Researcher: The target is an ACT domain-containing protein from Candidatus Lokiarchaeota archaeon: MLTQLSIYLKNRPGQLARFATLLVENDIEIRAITVAENEEYGLILLLVDKPDKCIKLLEEKDHIYSITKVIAVKVLSDEGHTKGLLKISKVLGENNVNIEYMYSTLVKDESLLILRVNDNEMAMEVLKENNFLLEEREKI

The starting nanobody, numbered sequentially along its chain, is: QVQLQESGGGLVQAGGSLRLSCAASGSGVDSYDMTWYRQAPGKQREWVATMTTNGQTAYASSVEGRFTLSRDNAKNTVYLQMNSLKPEDTAVYYCNLGPLFAGYWGQGTQVTVSS

Co-folded model of the target and the binder:
Amino acid sequence: MLTQLSIYLKNRPGQLARFATLLVENDIEIRAITVAENEEYGLILLLVDKPDKCIKLLEEKDHIYSITKVIAVKVLSDEGHTKGLLKISKVLGENNVNIEYMYSTLVKDESLLILRVNDNEMAMEVLKENNFLLEEREKI
Amino acid sequence: QVQLQESGGGLVQAGGSLRLSCAASGSGVDSYDMTWYRQAPGKQREWVATMTTNGQTAYASSVEGRFTLSRDNAKNTVYLQMNSLKPEDTAVYYCNLGPLFAGYWGQGTQVTVSS
């Protein structure tokens, strides 16, 4: 499983650019990102190459953040990405695992998705048995 | 599935206090950011307060200093202590687990503050 950082930023122009500048200045590379917002703040869901360094930086700057475990899945493409996603969705659903959200990575291999699920243990077991997980030696 | 149940709402005079509870089942409250929203009749839903998975808290400016979040992981419950209540705090209060569209919502609890 991977460590996702969820960062709360004020919902004002330029806030994402300020946050990205902070990452650049500290040599932290974004592997995956998505954004949601509400009335007062934006929520950035983030995977980085250096999560521990990023956490220290967030604490030093008094950013509000949370940590979530997420799963990287290979959408195997020998029959196309749509069928790959169908197989993943079906096997998780048959095992009563809910996909709470998903987003893509910024890495060039577009066959990777980041999932948050309601049952990590069952999801990891089922996804491993069906060869949808990244192996330990594979990196995002 | 994660289910949420709010409780602790009611009628209170201005300057009074209430403690709202949000009890979760199907997942731990420390696995999600917990957020309180409120909605007054005819108004848009308003963010009130958030507790992150690591226990950090943030409050809307309209409630900061008056409202306090706390969490009891053993009871799988988050609390909103509301002090110095004002008539403008009158609303249905909802708890929500998780960011984005995957959020789990309770049914809401009514808070009414009379003058």

Modeller: All structures and mutation effects here are computed predictions, not measurements.

Researcher: Would V29I with L100F compromise the binder's hold on the target?

Modeller: Unlikely; the predicted hold tightens, making this the baseline. Binder position 29, in CDR1, has no steady contact before or after. In CDR3, Phe100 keeps leucine's contact with target Ala36 but gives up target Tyr101, which binder Ala102 picks up. A broader nonpolar side chain may suit this patch, though the contacts don't clearly explain the gain.

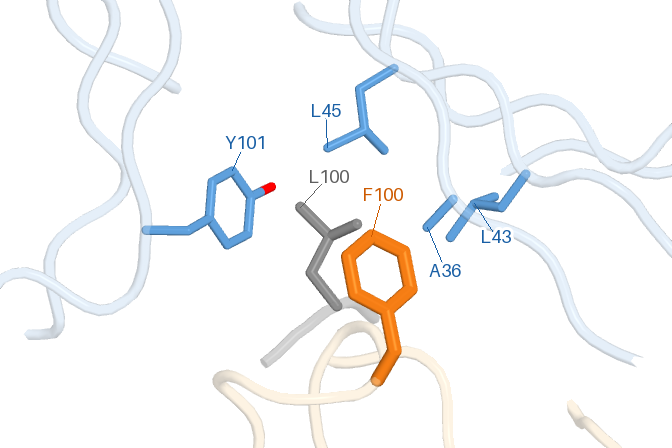
L100F near target Ala36, Leu43, Leu45 and Tyr101, with the old side chain gray, the new one orange and target residues blue. Throughout, dashed lines are the polar contacts of just the one model drawn; the text counts only contacts that most of the models share.

Researcher: What happens to binding with D33M and T52V?

Modeller: It likely drops sharply, and no reliable pose emerges. In the baseline, CDR1's Asp33 hydrogen-bonds to target Tyr8 and Ser66, while CDR2's Thr52 rests against target Tyr8 and Tyr65 and bonds to Tyr65's backbone. Both mutations remove polar groups, so either could be responsible.

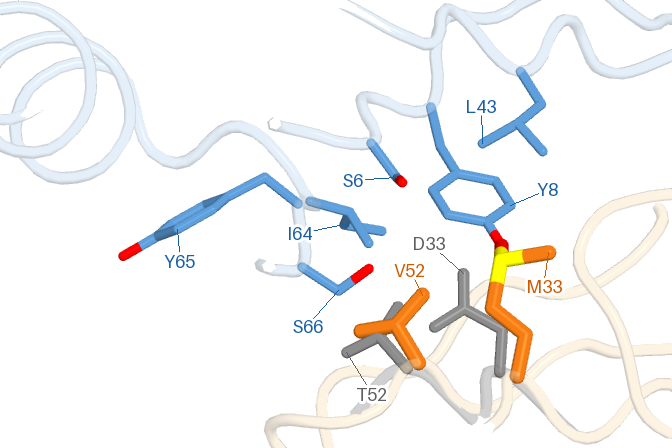
T52V and D33M near target Tyr8, Tyr65 and Ser66.

Researcher: Is binding lost with N54M and A58F?

Modeller: No, a gain is predicted, and both CDR2 mutations join the baseline. Met54 trades asparagine's bond to the target's Tyr65 backbone for packing against Tyr65 and Ile67. Phe58 extends alanine's contact with target Tyr41 to Tyr8 and Ile64, while binder Thr50 eases off Tyr8. Covering more of these aromatic and aliphatic side chains plausibly helps.

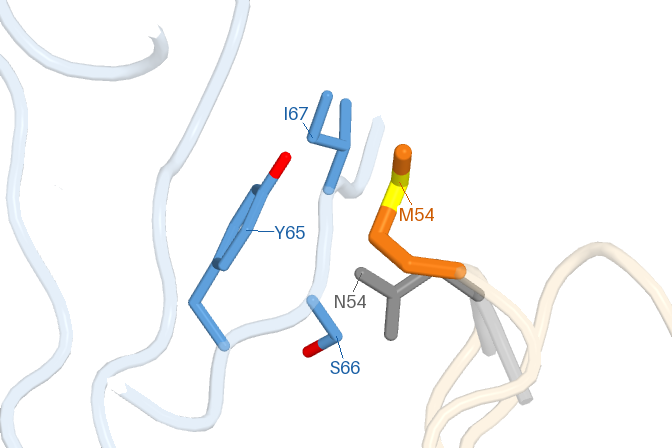
N54M near target Tyr65, Ser66 and Ile67.

Researcher: Would D33G, T52W and Y104F weaken the hold?

Modeller: Yes, severely, with no convincing pose predicted. Glycine removes Asp33's bonding group, and tryptophan may crowd Thr52's place beside target Tyr8, Tyr65 and Ser66. Phenylalanine lacks the hydroxyl of CDR3's Tyr104, which bonds to target Asn98 and Glu100. Their effects can't be separated.

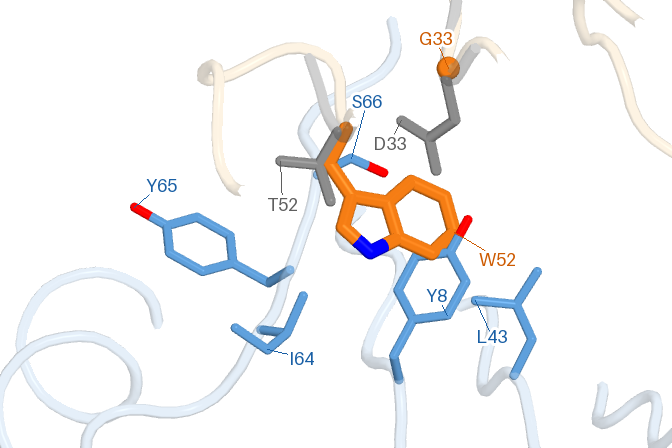
T52W and D33G, laid onto the baseline pose, near target Tyr8, Tyr65 and Ser66.

Researcher: How does binding respond to T50F and T53F?

Modeller: It likely falls a long way, and the placement becomes uncertain. In the baseline's CDR2, Thr50 grazes target Tyr8, while Thr53 lies against target Ser66 and bonds to the Ile67 backbone. One or both rings may be too bulky so close to the target's strands.

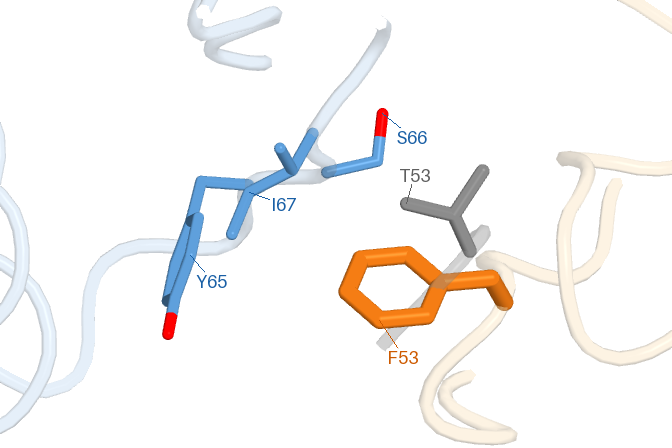
T53F near target Tyr65, Ser66 and Ile67.

Researcher: Do S31L and A102L cost any binding?

Modeller: No, predicted binding improves, and both carry forward. CDR1's Leu31 keeps serine's bond to target Arg116, which uses the binder's backbone. In CDR3, Ala102 only brushes target Glu100 and Tyr101, whereas Leu102 settles against Tyr101. Binder Phe100 also reaches target Tyr8. The extra nonpolar contact may explain the pair's gain.

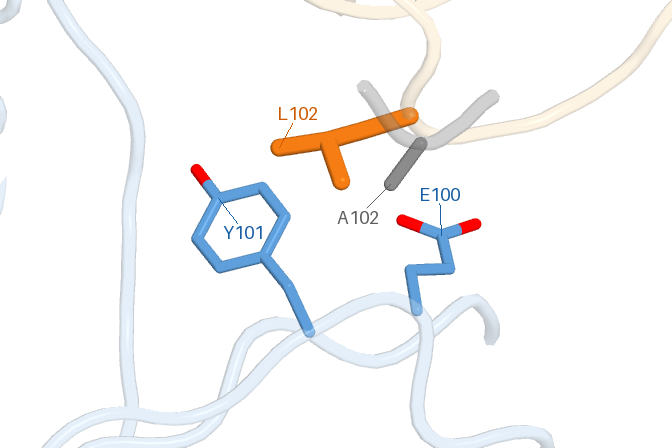
A102L near target Glu100 and Tyr101.

Researcher: Would D33Y, T52E and Y104R loosen the hold?

Modeller: Yes, the predicted loss is large, with no dependable pose. Tyrosine is much bigger than the aspartate that bonds target Tyr8 and Ser66. Glu52 brings charge where threonine sits against the target's aromatic rings. Arg104 could in principle pair with target Glu100, but it sacrifices Tyr104's ring and hydroxyl.

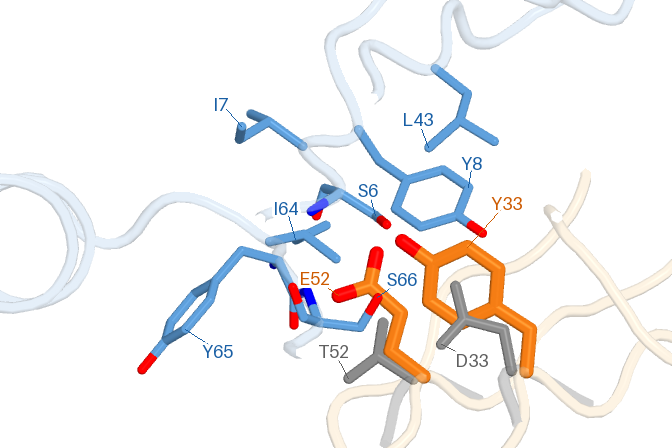
T52E and D33Y, laid onto the baseline pose, near target Tyr8, Ile64, Tyr65 and Ser66.

Researcher: What becomes of binding with D33Y and F58K?

Modeller: It likely plunges, and the pose is unresolved. Besides losing Asp33's carboxylate, the binder swaps the ring lying against target Tyr8, Tyr41 and Ile64 for a flexible, charged chain. Both mutations alter partners of Tyr8, so either may matter.

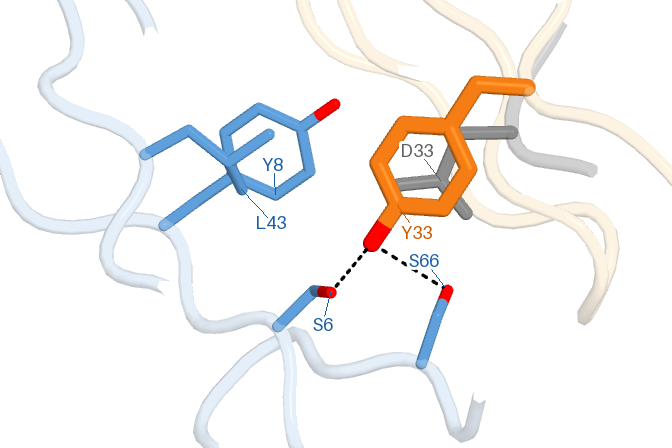
D33Y near target Ser6, Tyr8, Leu43 and Ser66.

Researcher: Is binding lost with G28T, Q56R and F101D?

Modeller: No, it is predicted to strengthen, and all three enter the baseline. Binder positions 28, in CDR1, and 101, in CDR3, make no lasting contact either way. CDR2's Arg56 exchanges glutamine's bonds to the target's His63 and Tyr65 backbone for a salt bridge with Asp62, still touching Ile64.

Framework Trp47 gains a backbone bond to target Glu39. Meanwhile, binder Thr52 and Thr53 lose their bonds to the target backbone, and Thr52 leaves Ser66. The charge pairing is a plausible contributor, but it isn't isolated.

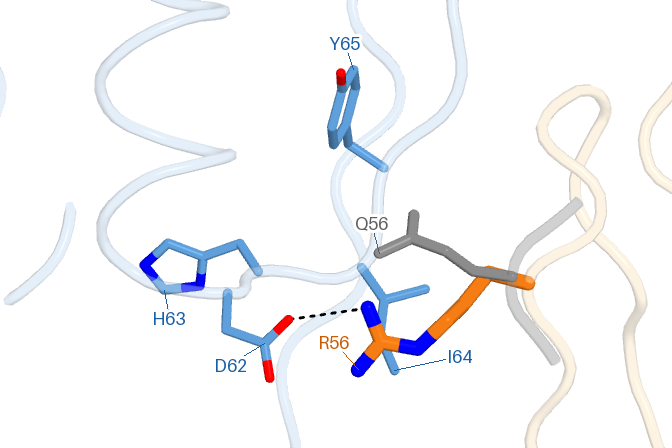
Q56R near target Asp62, His63, Ile64 and Tyr65.

Researcher: Would T50I with L102I compromise the hold?

Modeller: Yes, likely by a wide margin. Ile50 touches target Tyr8 as threonine does. Leu102 lightly skims target Ala36, Leu43, Leu45, Glu100 and Tyr101, whereas Ile102 contacts only Tyr101. Binder Thr52 and Thr53 regain their bonds, but framework Trp47 loses target Asn38 and Glu39, and framework Ser61 loses its bond to Glu40. Altered side-chain shape may shift the binder away from that target loop.

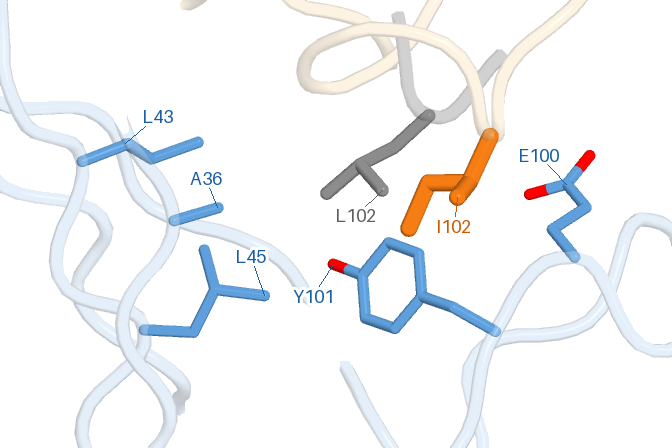
L102I near target Ala36, Leu43, Leu45, Glu100 and Tyr101.

Researcher: What happens to binding with D33N and T53M?

Modeller: It likely declines steeply, leaving no trustworthy pose. Asparagine resembles Asp33 in size but lacks its charge, possibly weakening the bonds to target Tyr8 and Ser66. Methionine may also be too long for Thr53's spot against Ser66, so this doesn't prove that the charge is essential.

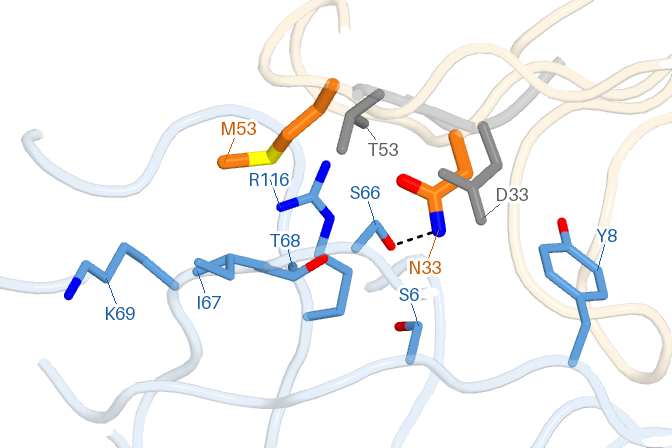
D33N and T53M near target Tyr8, Ser66, Ile67 and Arg116.

Researcher: Does binding suffer with G55D and L102P?

Modeller: Yes, heavily, in the prediction. CDR2's position 55 stays off the target, and Pro102 loses leucine's light contacts. Both mutations restrict the backbone and might reshape their loops. Again Thr52 and Thr53 recover their bonds while binder Trp47 and Ser61 lose contacts along target Asn38 to Glu40.

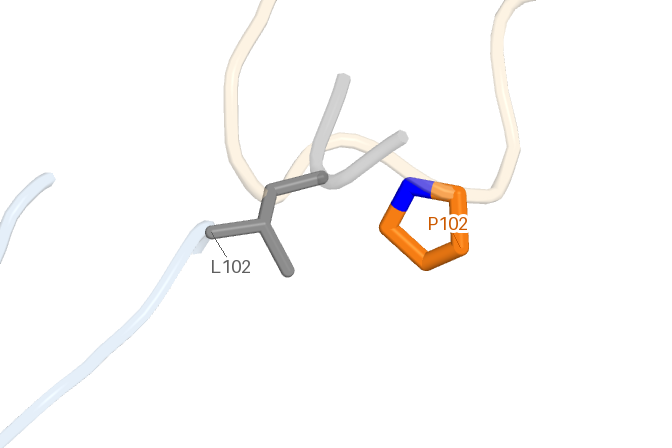
L102P, with the baseline binder laid onto the new pose and no target residue close enough to draw.

Researcher: Would L31P, T50A and T53A weaken the hold?

Modeller: Unlikely; the predicted hold stays about the same, and the baseline stands. Pro31 loses the backbone bond to target Arg116, Ala50 leaves target Tyr8, and Ala53 just grazes target Ser66. Binder Phe100 adds contact with target Ala36. The lost contacts seem dispensable, at least in this combination.

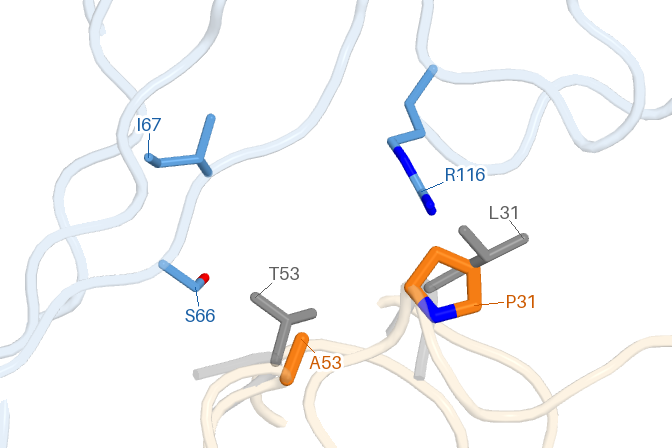
L31P and T53A near target Ser66, Ile67 and Arg116.

Researcher: How does binding change with Y32V and F100G?

Modeller: It likely goes far down. CDR1's Tyr32 bonds to target Glu100 and lies against it and Arg116, whereas valine merely brushes Arg116. Glycine abandons everything Phe100 now covers: target Tyr8, Glu37, Asn38, Tyr41 and Leu43. Binder Leu31 and Trp47 also lose their backbone bonds. New contacts from binder Thr53 and Met54 to target Ile67 apparently can't compensate for losing both rings.

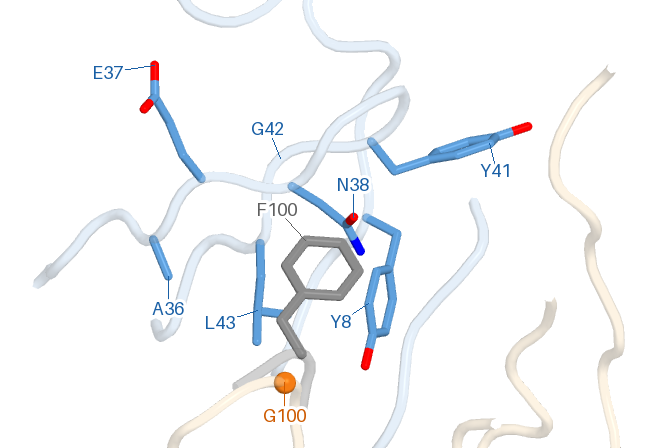
F100G near target Tyr8, Glu37, Asn38, Tyr41 and Leu43.

Researcher: Is binding lost with R56Q and F100L?

Modeller: Yes, predicted binding declines with these two reversions. Gln56 regains its bonds to the target backbone but forfeits the Asp62 salt bridge. Leu100 keeps target Tyr8, Glu37 and Leu43 and adds Ala36, but misses Asn38 and Tyr41. Binder Thr52 recovers contacts, yet Trp47 loses its bond to target Glu39, and binder Glu46 approaches that like charge. This supports Arg56 and Phe100 as a pair.

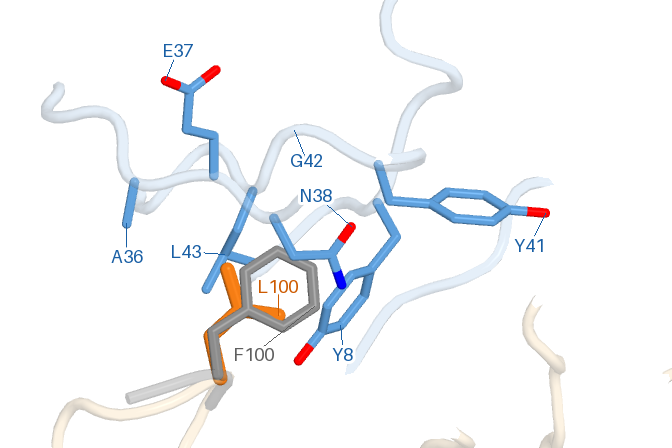
F100L near target Tyr8, Ala36, Glu37, Asn38, Tyr41 and Leu43.

Researcher: Which design comes out best?

Modeller: The baseline carrying G28T, V29I, S31L, N54M, Q56R, A58F, L100F, F101D and A102L. It has a confidently modelled interface and is predicted to bind far better than the start.

Its sequence is: QVQLQESGGGLVQAGGSLRLSCAASGSTIDLYDMTWYRQAPGKQREWVATMTTMGRTFYASSVEGRFTLSRDNAKNTVYLQMNSLKPEDTAVYYCNLGPFDLGYWGQGTQVTVSS

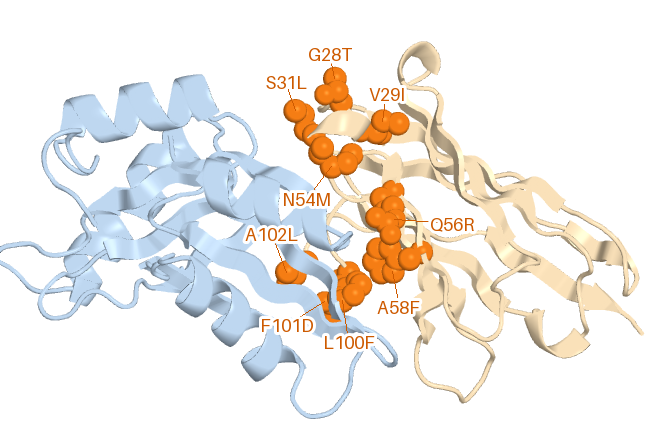
The final complex, with the target pale blue, the binder pale orange and side chains that differ from the start as orange spheres.

Researcher: What does this target want from a binder?

Modeller: The predictions favor aromatic rings at binder positions 58 and 100, covering target Tyr8 and Tyr41, with methionine at 54 against target Tyr65 and leucine at 102. They favor keeping the polar partners: Asp33 for target Tyr8 and Ser66, Tyr32 and Tyr104 for target Glu100, and Arg56 for target Asp62. Binder Thr52 and the framework contacts from Trp47 and Ser61 to the target's Asn38 to Glu40 loop also look worth preserving.

They argue for keeping binder positions 50 and 53 small, and against replacing Asp33, stripping the contacting rings, or putting isoleucine or proline at 102. Every mutant combines mutations, so each preference for a single position remains an inference.